# Nanobody replacements against a bacterial acyl carrier protein

The surface the binder covers on this bacterial acyl carrier protein is made of short stretches of helix and the loops beside them, with greasy and polar side chains lying close together. The binder is a 119-residue nanobody, whose three binding loops are called CDR1, CDR2 and CDR3.

Target sequence: MDSKLQKIFAETIGISIDKIADDLKYSSIPEWDSITHMTLIAVIEQEFDIMIDAEDVIDMNSFAKAKEIVAKYMD

Starting nanobody: QVQLAETGGGLVQPGGARTLSCAASESDFALYIYGWYRQAPGKPRELVAEIDFFGYTKYGDSLKGRFTISRDNAANTVNLQMNNLAPEDTALYYCNAKRIRRGRLYDYWGQGTQVTVSS

The predicted pose of the binder on its target:
Amino acid sequence: MDSKLQKIFAETIGISIDKIADDLKYSSIPEWDSITHMTLIAVIEQEFDIMIDAEDVIDMNSFAKAKEIVAKYMD
Amino acid sequence: QVQLAETGGGLVQPGGARTLSCAASESDFALYIYGWYRQAPGKPRELVAEIDFFGYTKYGDSLKGRFTISRDNAANTVNLQMNNLAPEDTALYYCNAKRIRRGRLYDYWGQGTQVTVSS
């Protein structure tokens, strides 16, 4: 789950996969902006076959948070 | 389908101020990126301001810090405060909402509200 999510982040945001760490935060790099965030949510929903609720979309402001949120839907 | 209704346009004197408001009819208001765009006659539509669901804002290069966008998720409204208006700000101002869901871009526009700055 974590490595698949890490790949999705790297490919969608367009940065090296070794930069996808727990401390990576929304808007801390110019590549992760509002349009990219919406694309990221869409790719995650497609790849994991889940539908992320509105509150979780706006709460997913770091890679660490993304792991927590996606795990919640994978129960 | 999002419907957007702009208000607050009209005639204003140079140096004046005006607040535009956009009411959004959408249950998922918080999930959209909202923007204000403007189009003067014979010119392409240009970005005025954009605000995302985290509250980060962008502004068009030509605005010189005179405009402020804000969003009120409780009221489902997006506001544009415009200060120190000049004749070059005369345009039809449009509210815009964007979302990507399941690989599709949803891009909605209001009908526009006219702002006219008299010289």

Residues are numbered sequentially along each chain, with no antibody numbering scheme. All structures and outcomes here are computational predictions, not experimental measurements.

Every replacement is in the nanobody, and each mutant is compared with the reference, the best design up to that point. The first reference is the starting nanobody, which cannot be placed on the target with confidence.

## L31I + F54L

What happens when Leu31 in CDR1 becomes isoleucine and Phe54 in CDR2 becomes leucine?

The mutant ranks lower and is set aside. Both positions stay hydrophobic, but one branches closer to the backbone and the other loses its ring. Neither design has a reliable pose, so contacts cannot explain the difference.

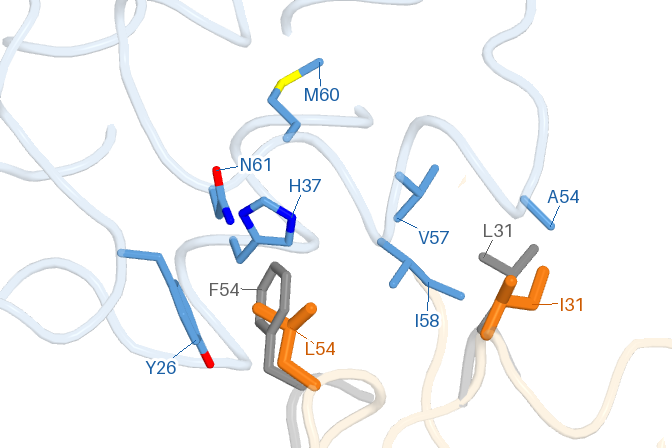
L31I + F54L near the target's Tyr26, His37, Ala54 and Val57, with old side chains in gray, new ones in orange and target residues in blue. In every panel, a dashed line is a polar contact in that particular model; the discussion ignores those that don't recur across predictions.

## F53I + I100V

How does the nanobody fare with isoleucine for Phe53 in CDR2 and valine for Ile100 in CDR3?

It ranks about the same, and the reference stays. Trimming these two hydrophobic side chains leaves the binding mode unresolved, so the tie says little about either position.

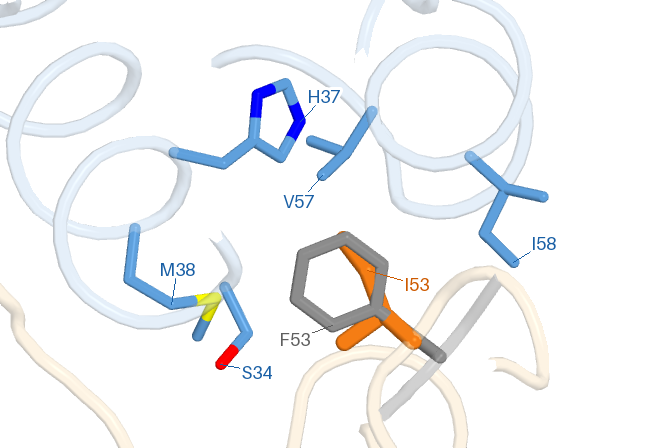
F53I with the target's Ser34, His37, Met38, Val57 and Ile58.

## F53Q

What does a polar glutamine do in place of Phe53?

The nanobody is predicted to bind more weakly, and Phe53 stays. Position 53 may prefer a nonpolar side chain, although no trustworthy pose is available to show why.

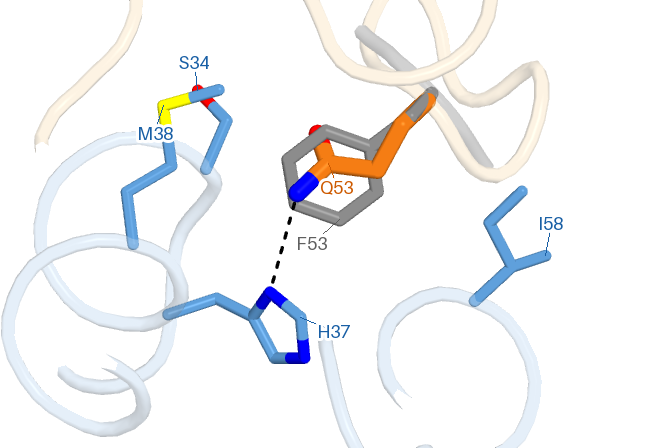
F53Q beside the target's Ser34, His37, Met38 and Ile58.

## D52L + G103I

What follows from making Asp52 in CDR2 a leucine and Gly103 in CDR3 an isoleucine?

The pair is predicted to be damaging and is dropped. One replacement removes a charge, and the other adds bulk to a flexible spot. The nanobody's placement remains uncertain, and either could be responsible.

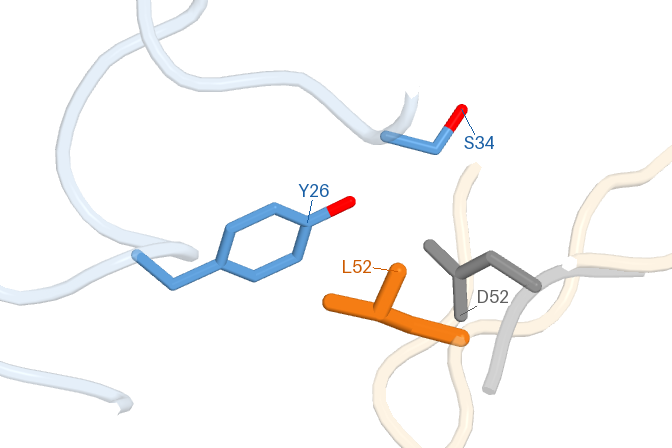
D52L with the target's Tyr26 and Ser34.

## F53L + G103F

How do leucine at position 53 and phenylalanine at position 103 compare with the starting residues?

This mutant is predicted to bind more tightly and becomes the reference. A confident pose now emerges. The binder's Leu53 lies against the target's Met38, while Phe103 rests on the target's Ala42, Val43 and Gln46.

Glycine has no side chain to offer that helical surface, whereas a phenyl ring can span neighbouring turns. Leucine, in turn, suits the pliable, nonpolar methionine. Both plausibly help, but their shares cannot be separated.

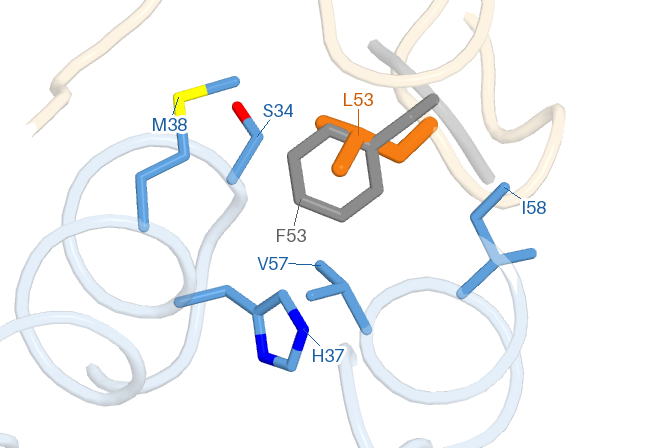
F53L among the target's Ser34, His37, Met38, Val57 and Ile58.

## A30R + F54L

What is the effect of arginine for Ala30 in CDR1, together with leucine for Phe54?

The pair is predicted to strengthen binding, and both replacements are carried forward. Ala30 only grazes the target's Ile58, but Arg30 packs against it, presumably using its long hydrocarbon stem. The binder's Leu54 keeps the phenylalanine's contacts with the target's Tyr26, His37, Ile58 and Asn61, giving up Met60. Elsewhere, the binder's Ile100 gains contact with the target's Ile35.

F54L also appeared in a lower-ranking mutant, with a different partner and background, so its own effect remains unknown.

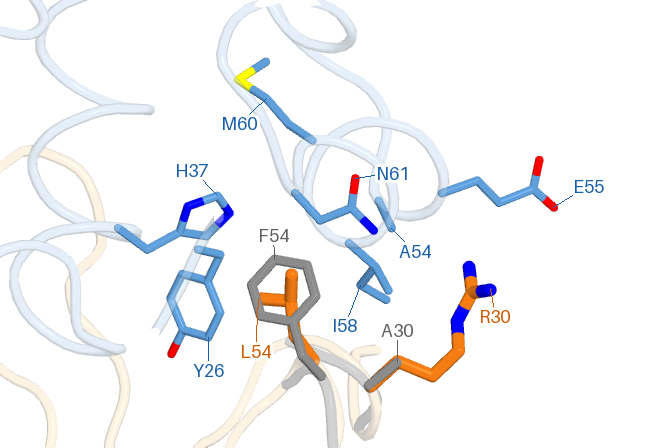
A30R + F54L with the target's Tyr26, His37, Ile58, Met60 and Asn61.

## R30T + Y32L

What if CDR1 takes threonine at position 30 and leucine for Tyr32?

Binding is predicted to weaken, so the reference stands. Thr30 merely brushes the target's Ala54 and Ile58, and Leu32 loses the tyrosine's faint touch on the target's Met38. The binder's Ile33 also leaves the target's Ile35 and Met38, and its Leu54 leaves Ile58. These wider losses suggest that the smaller side chains alter how the loops sit.

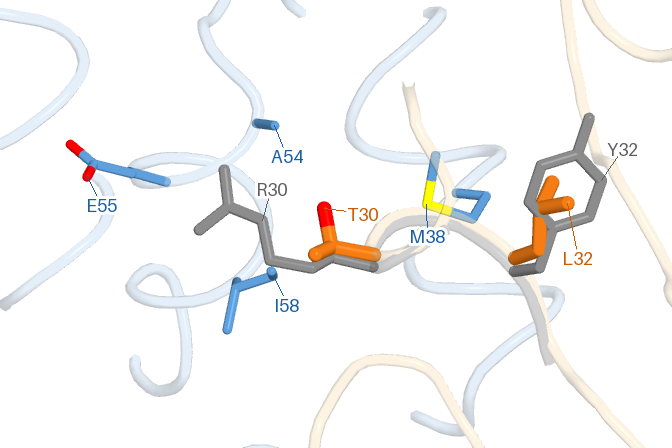
R30T + Y32L near the target's Met38, Ala54, Glu55 and Ile58.

## Y56W + F103L

How does the design respond to tryptophan for Tyr56 in CDR2 and leucine for Phe103?

It ranks lower, and neither replacement is kept. Trp56 covers the target's Tyr26 and Ser27, just as tyrosine does. Leu103 reaches the target's Ala42 but no longer Val43 or Gln46, and the binder's Leu54 slips off the target's Ile58. Reduced coverage of the helix is a likely cause, though the tryptophan may contribute.

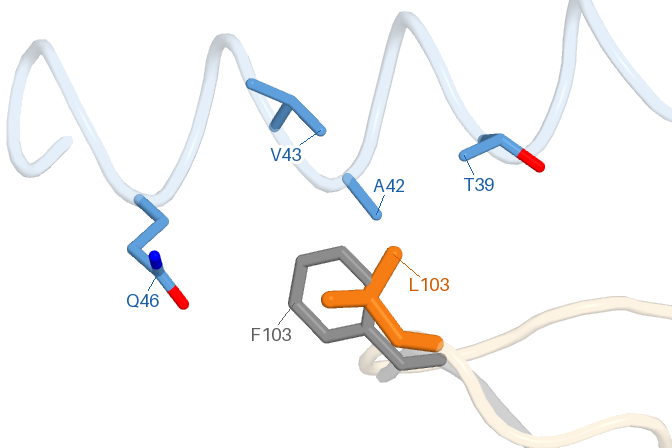
F103L against the target's Thr39, Ala42, Val43 and Gln46.

## R30M + L53T

What comes of methionine at position 30 combined with threonine at position 53?

The mutant is predicted to bind far more weakly and is discarded. In the reference, Arg30 leans on the target's Ile58 and Leu53 on its Met38, but the mutant has no dependable pose. A short, polar threonine may suit Met38 poorly, which would agree with the earlier glutamine result. An effect of R30M cannot be excluded.

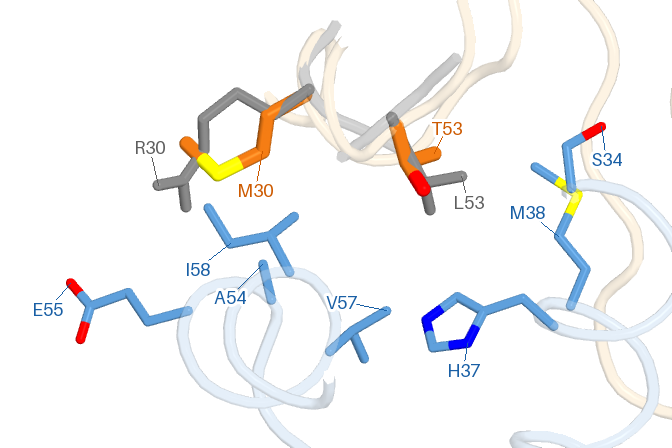
R30M + L53T with the target's Ser34, Met38, Glu55 and Ile58.

## I33N

What happens when Ile33 in CDR1 is exchanged for asparagine?

The replacement is predicted to be advantageous and joins the reference. Ile33 packs against the target's Ser34, Ile35 and Met38, and Asn33 trades this for a hydrogen bond to Ser34. The binder's Leu53 also settles against that serine, while its Arg30 and Leu54 lose their packing on the target's Ile58.

This replacement stands alone, so the gain belongs to it. The likely reason is that an amide gives the serine a polar partner, which a hydrocarbon cannot, and that this outweighs the lost packing.

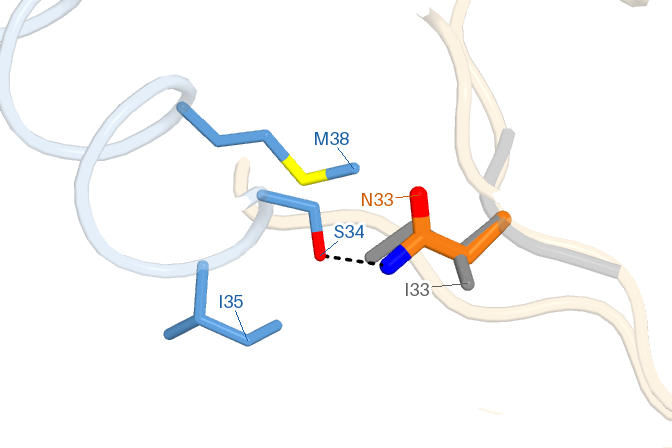
I33N beside the target's Ser34, Ile35 and Met38.

## I100R + R102T

How does CDR3 take arginine at position 100 and threonine for Arg102?

The mutant ranks far lower and is not pursued. In the reference, Ile100 sits on the target's Ile35 and Met38, while Arg102 only skims its Ala42 and Met51. After the change, no convincing pose remains. Bringing a long, charged side chain to that greasy patch is a plausible cause, though R102T is not tested separately.

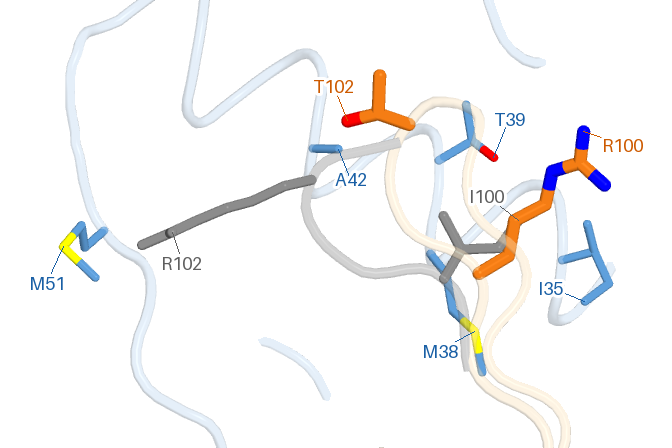
I100R + R102T, laid onto the earlier design's pose, with the target's Ile35, Met38, Ala42 and Met51.

## Y32W + Y56K

What results from replacing Tyr32 with tryptophan and Tyr56 with lysine?

The pair is predicted to be tolerated, with no clear gain, so the reference is unchanged. Trp32 meets the target's Met38 as lightly as tyrosine does. Lys56 gives up the target's Tyr26 but stays against Ser27 and forms a hydrogen bond to it. The new bond may offset the lost packing, which suggests that position 56 need not be aromatic.

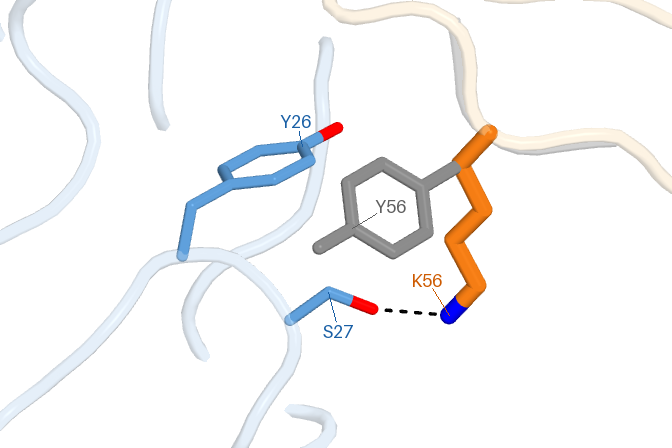
Y56K next to the target's Tyr26 and Ser27.

## I100L

How does leucine compare with its isomer isoleucine at position 100?

It is predicted to weaken binding, and Ile100 stays. Leu100 keeps the target's Met38 but loses Ile35. A salt bridge appears between the binder's Arg30 and the target's Glu55, yet does not make up the difference. Since the isomers are the same size, shape seems to matter here: isoleucine's branch near the backbone may fit the patch or support the loop better.

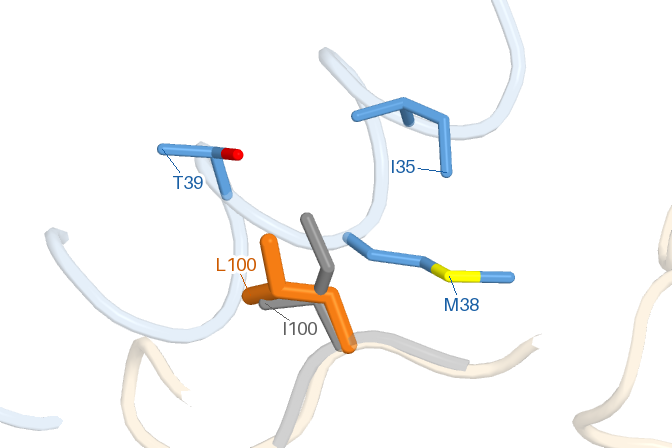
I100L with the target's Ile35, Met38 and Thr39.

## L54M + Y56L

What do methionine at position 54 and leucine at position 56 do in CDR2?

The nanobody is predicted to bind more tightly, and this mutant becomes the reference. The binder's Met54 keeps the target's Tyr26 and Asn61, and exchanges His37 for Ile58. Leu56 stays on the target's Tyr26 and lets go of Ser27.

An unbranched, flexible methionine may reach the nonpolar Ile58 more easily, while leucine still offers a greasy face to the tyrosine ring. The gain can be assigned only to the pair.

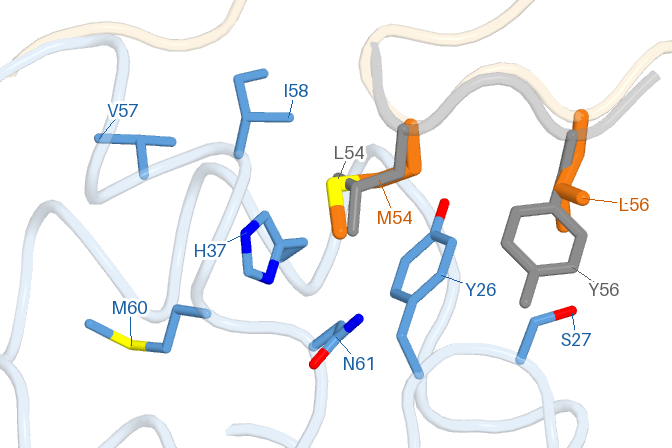
L54M + Y56L near the target's Tyr26, Ser27, His37, Ile58 and Asn61.

## R30N + L31Y

What is the outcome when CDR1 receives asparagine at position 30 and tyrosine at position 31?

The mutant ranks lower, leaving the reference in place. Arg30 by now has only glancing contact with the target's Glu55 and Ile58, whereas Asn30 packs against Ile58. Tyr31 occupies the same spot as leucine, on the target's Ala54 and Val57. The binder's Arg101 gains a salt bridge to the target's Glu45, but its Leu53 loses Ile58.

The bulkier tyrosine may nudge CDR2 out of position, although these mixed changes give no clear explanation.

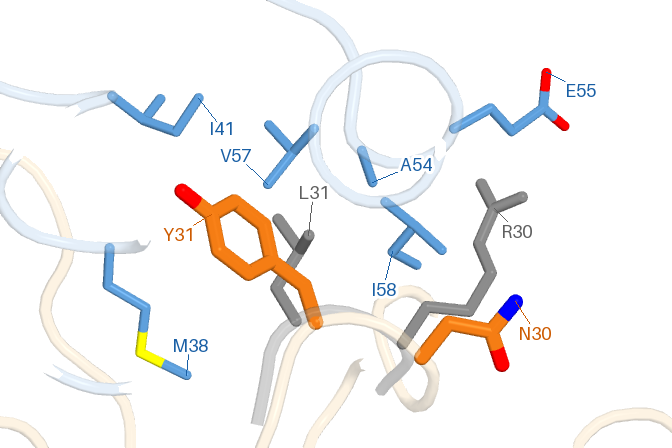
R30N + L31Y with the target's Ala54, Glu55, Val57 and Ile58.

## Y32M + I100Y

How does the design fare with methionine at position 32 and tyrosine at position 100?

The pair is predicted to be severely damaging and is left behind. Met32 has no lasting contact, where Tyr32 lightly touches the target's Met38, and the binder's Arg99 also comes away from Met38. Tyr100 reaches the target's Ile35 as well as Met38, while Ile100 in this reference packs only against Met38.

Reaching Ile35 is evidently not enough. The large ring may crowd CDR3, or Tyr32 may help shape the loops, but the contacts alone do not account for so large a drop.

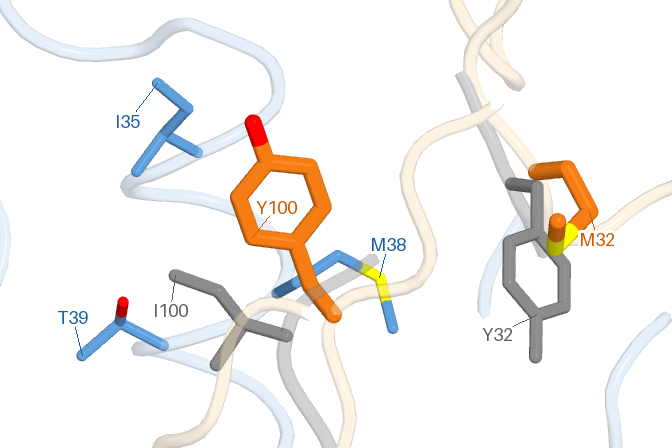
Y32M + I100Y beside the target's Ile35, Met38 and Thr39.

## L31Q + L53W

What happens with glutamine for Leu31 and tryptophan for Leu53?

The mutant is predicted to bind much more weakly and is rejected. In the reference, Leu31 covers the target's Ala54 and Val57, and Leu53 nestles among its Ser34, Met38 and Ile58. The mutant cannot be positioned reliably. Glutamine brings an amide to a nonpolar spot, and tryptophan may be too large for leucine's space, so either could disrupt the fit.

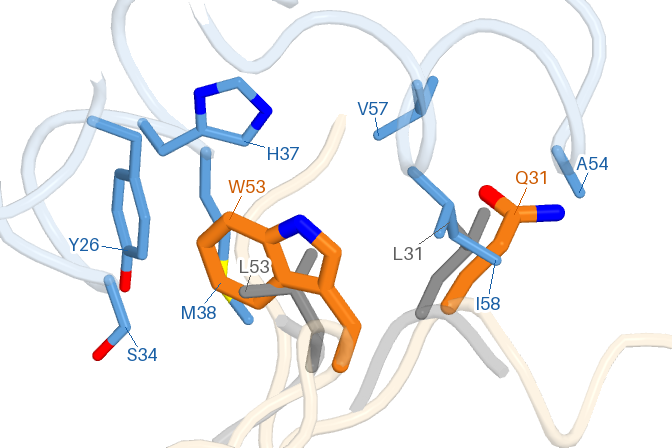
L31Q + L53W with the target's Ser34, Met38, Ala54, Val57 and Ile58.

## N33V

What does valine do in place of Asn33?

It is predicted to weaken binding, so Asn33 is retained. Val33 packs against the target's Met38 but cannot make asparagine's hydrogen bond to Ser34. The binder's Arg30 gains packing on the target's Ile58 and its Asp52 on Tyr26, while the binder's Leu53 and Arg99 lose the target's Ile58 and Met38, respectively.

Asparagine now outranks both isoleucine and valine in single replacements, supporting the inference that a polar partner for the serine matters here.

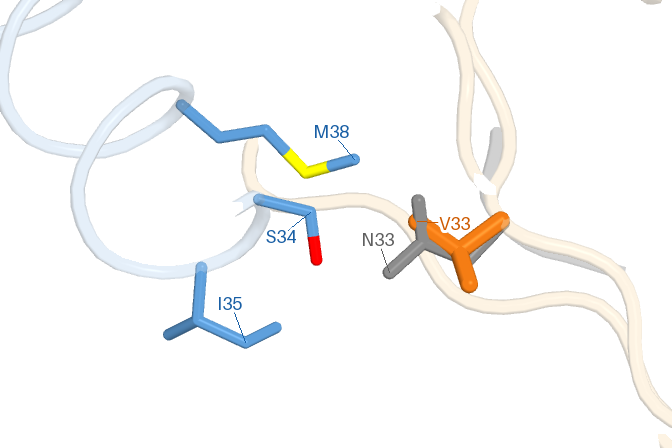
N33V with the target's Ser34, Ile35 and Met38.

## The resulting design

The best design overall is the reference established by L54M + Y56L. Relative to the start it carries A30R + I33N + F53L + F54M + Y56L + G103F. It ranks far higher than the starting nanobody and has a confidently modelled interface.

Final nanobody: QVQLAETGGGLVQPGGARTLSCAASESDFRLYNYGWYRQAPGKPRELVAEIDLMGLTKYGDSLKGRFTISRDNAANTVNLQMNNLAPEDTALYYCNAKRIRRFRLYDYWGQGTQVTVSS

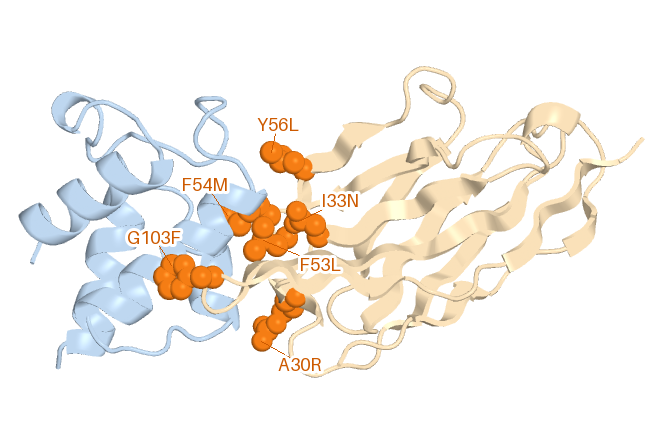
The whole final complex, with the target in pale blue, the binder in pale orange and the side chains that differ from the start as orange spheres.

## What this target wants from a binder

The predictions favor a largely hydrophobic interface of moderately sized side chains. The target's Met38 is central, contacted by the binder's Leu53, Arg99 and Ile100. Leucine at 53 also reaches the target's Ser34 and Ile58, and isoleucine is preferred to leucine at 100.

Around this centre, the favored design places Leu31 on the target's Ala54 and Val57, and the ring of Phe103 across its Ala42, Val43 and Gln46. A flexible Met54 spans the target's Tyr26, Ile58 and Asn61, with Leu56 also against Tyr26, though position 56 appears more accommodating.

The modelled hydrogen bonds run from the binder's Asn33 to the target's Ser34 and from the binder's Asp52 to the target's Tyr26. The case for Asn33 is the firmer one, because it rests on single replacements.

The predictions argue against branched hydrophobic residues at 33 and polar ones at 53. With less certainty, since these changes came in pairs, they also disfavor tryptophan at 53, arginine or tyrosine at 100, glutamine or tyrosine at 31, nonaromatic residues at 32 and a smaller side chain at 103. Added salt bridges do not rescue the mutants in which they appear, so the predictions favor preserving the fit around the target's Ser34, Met38 and Ile58 first.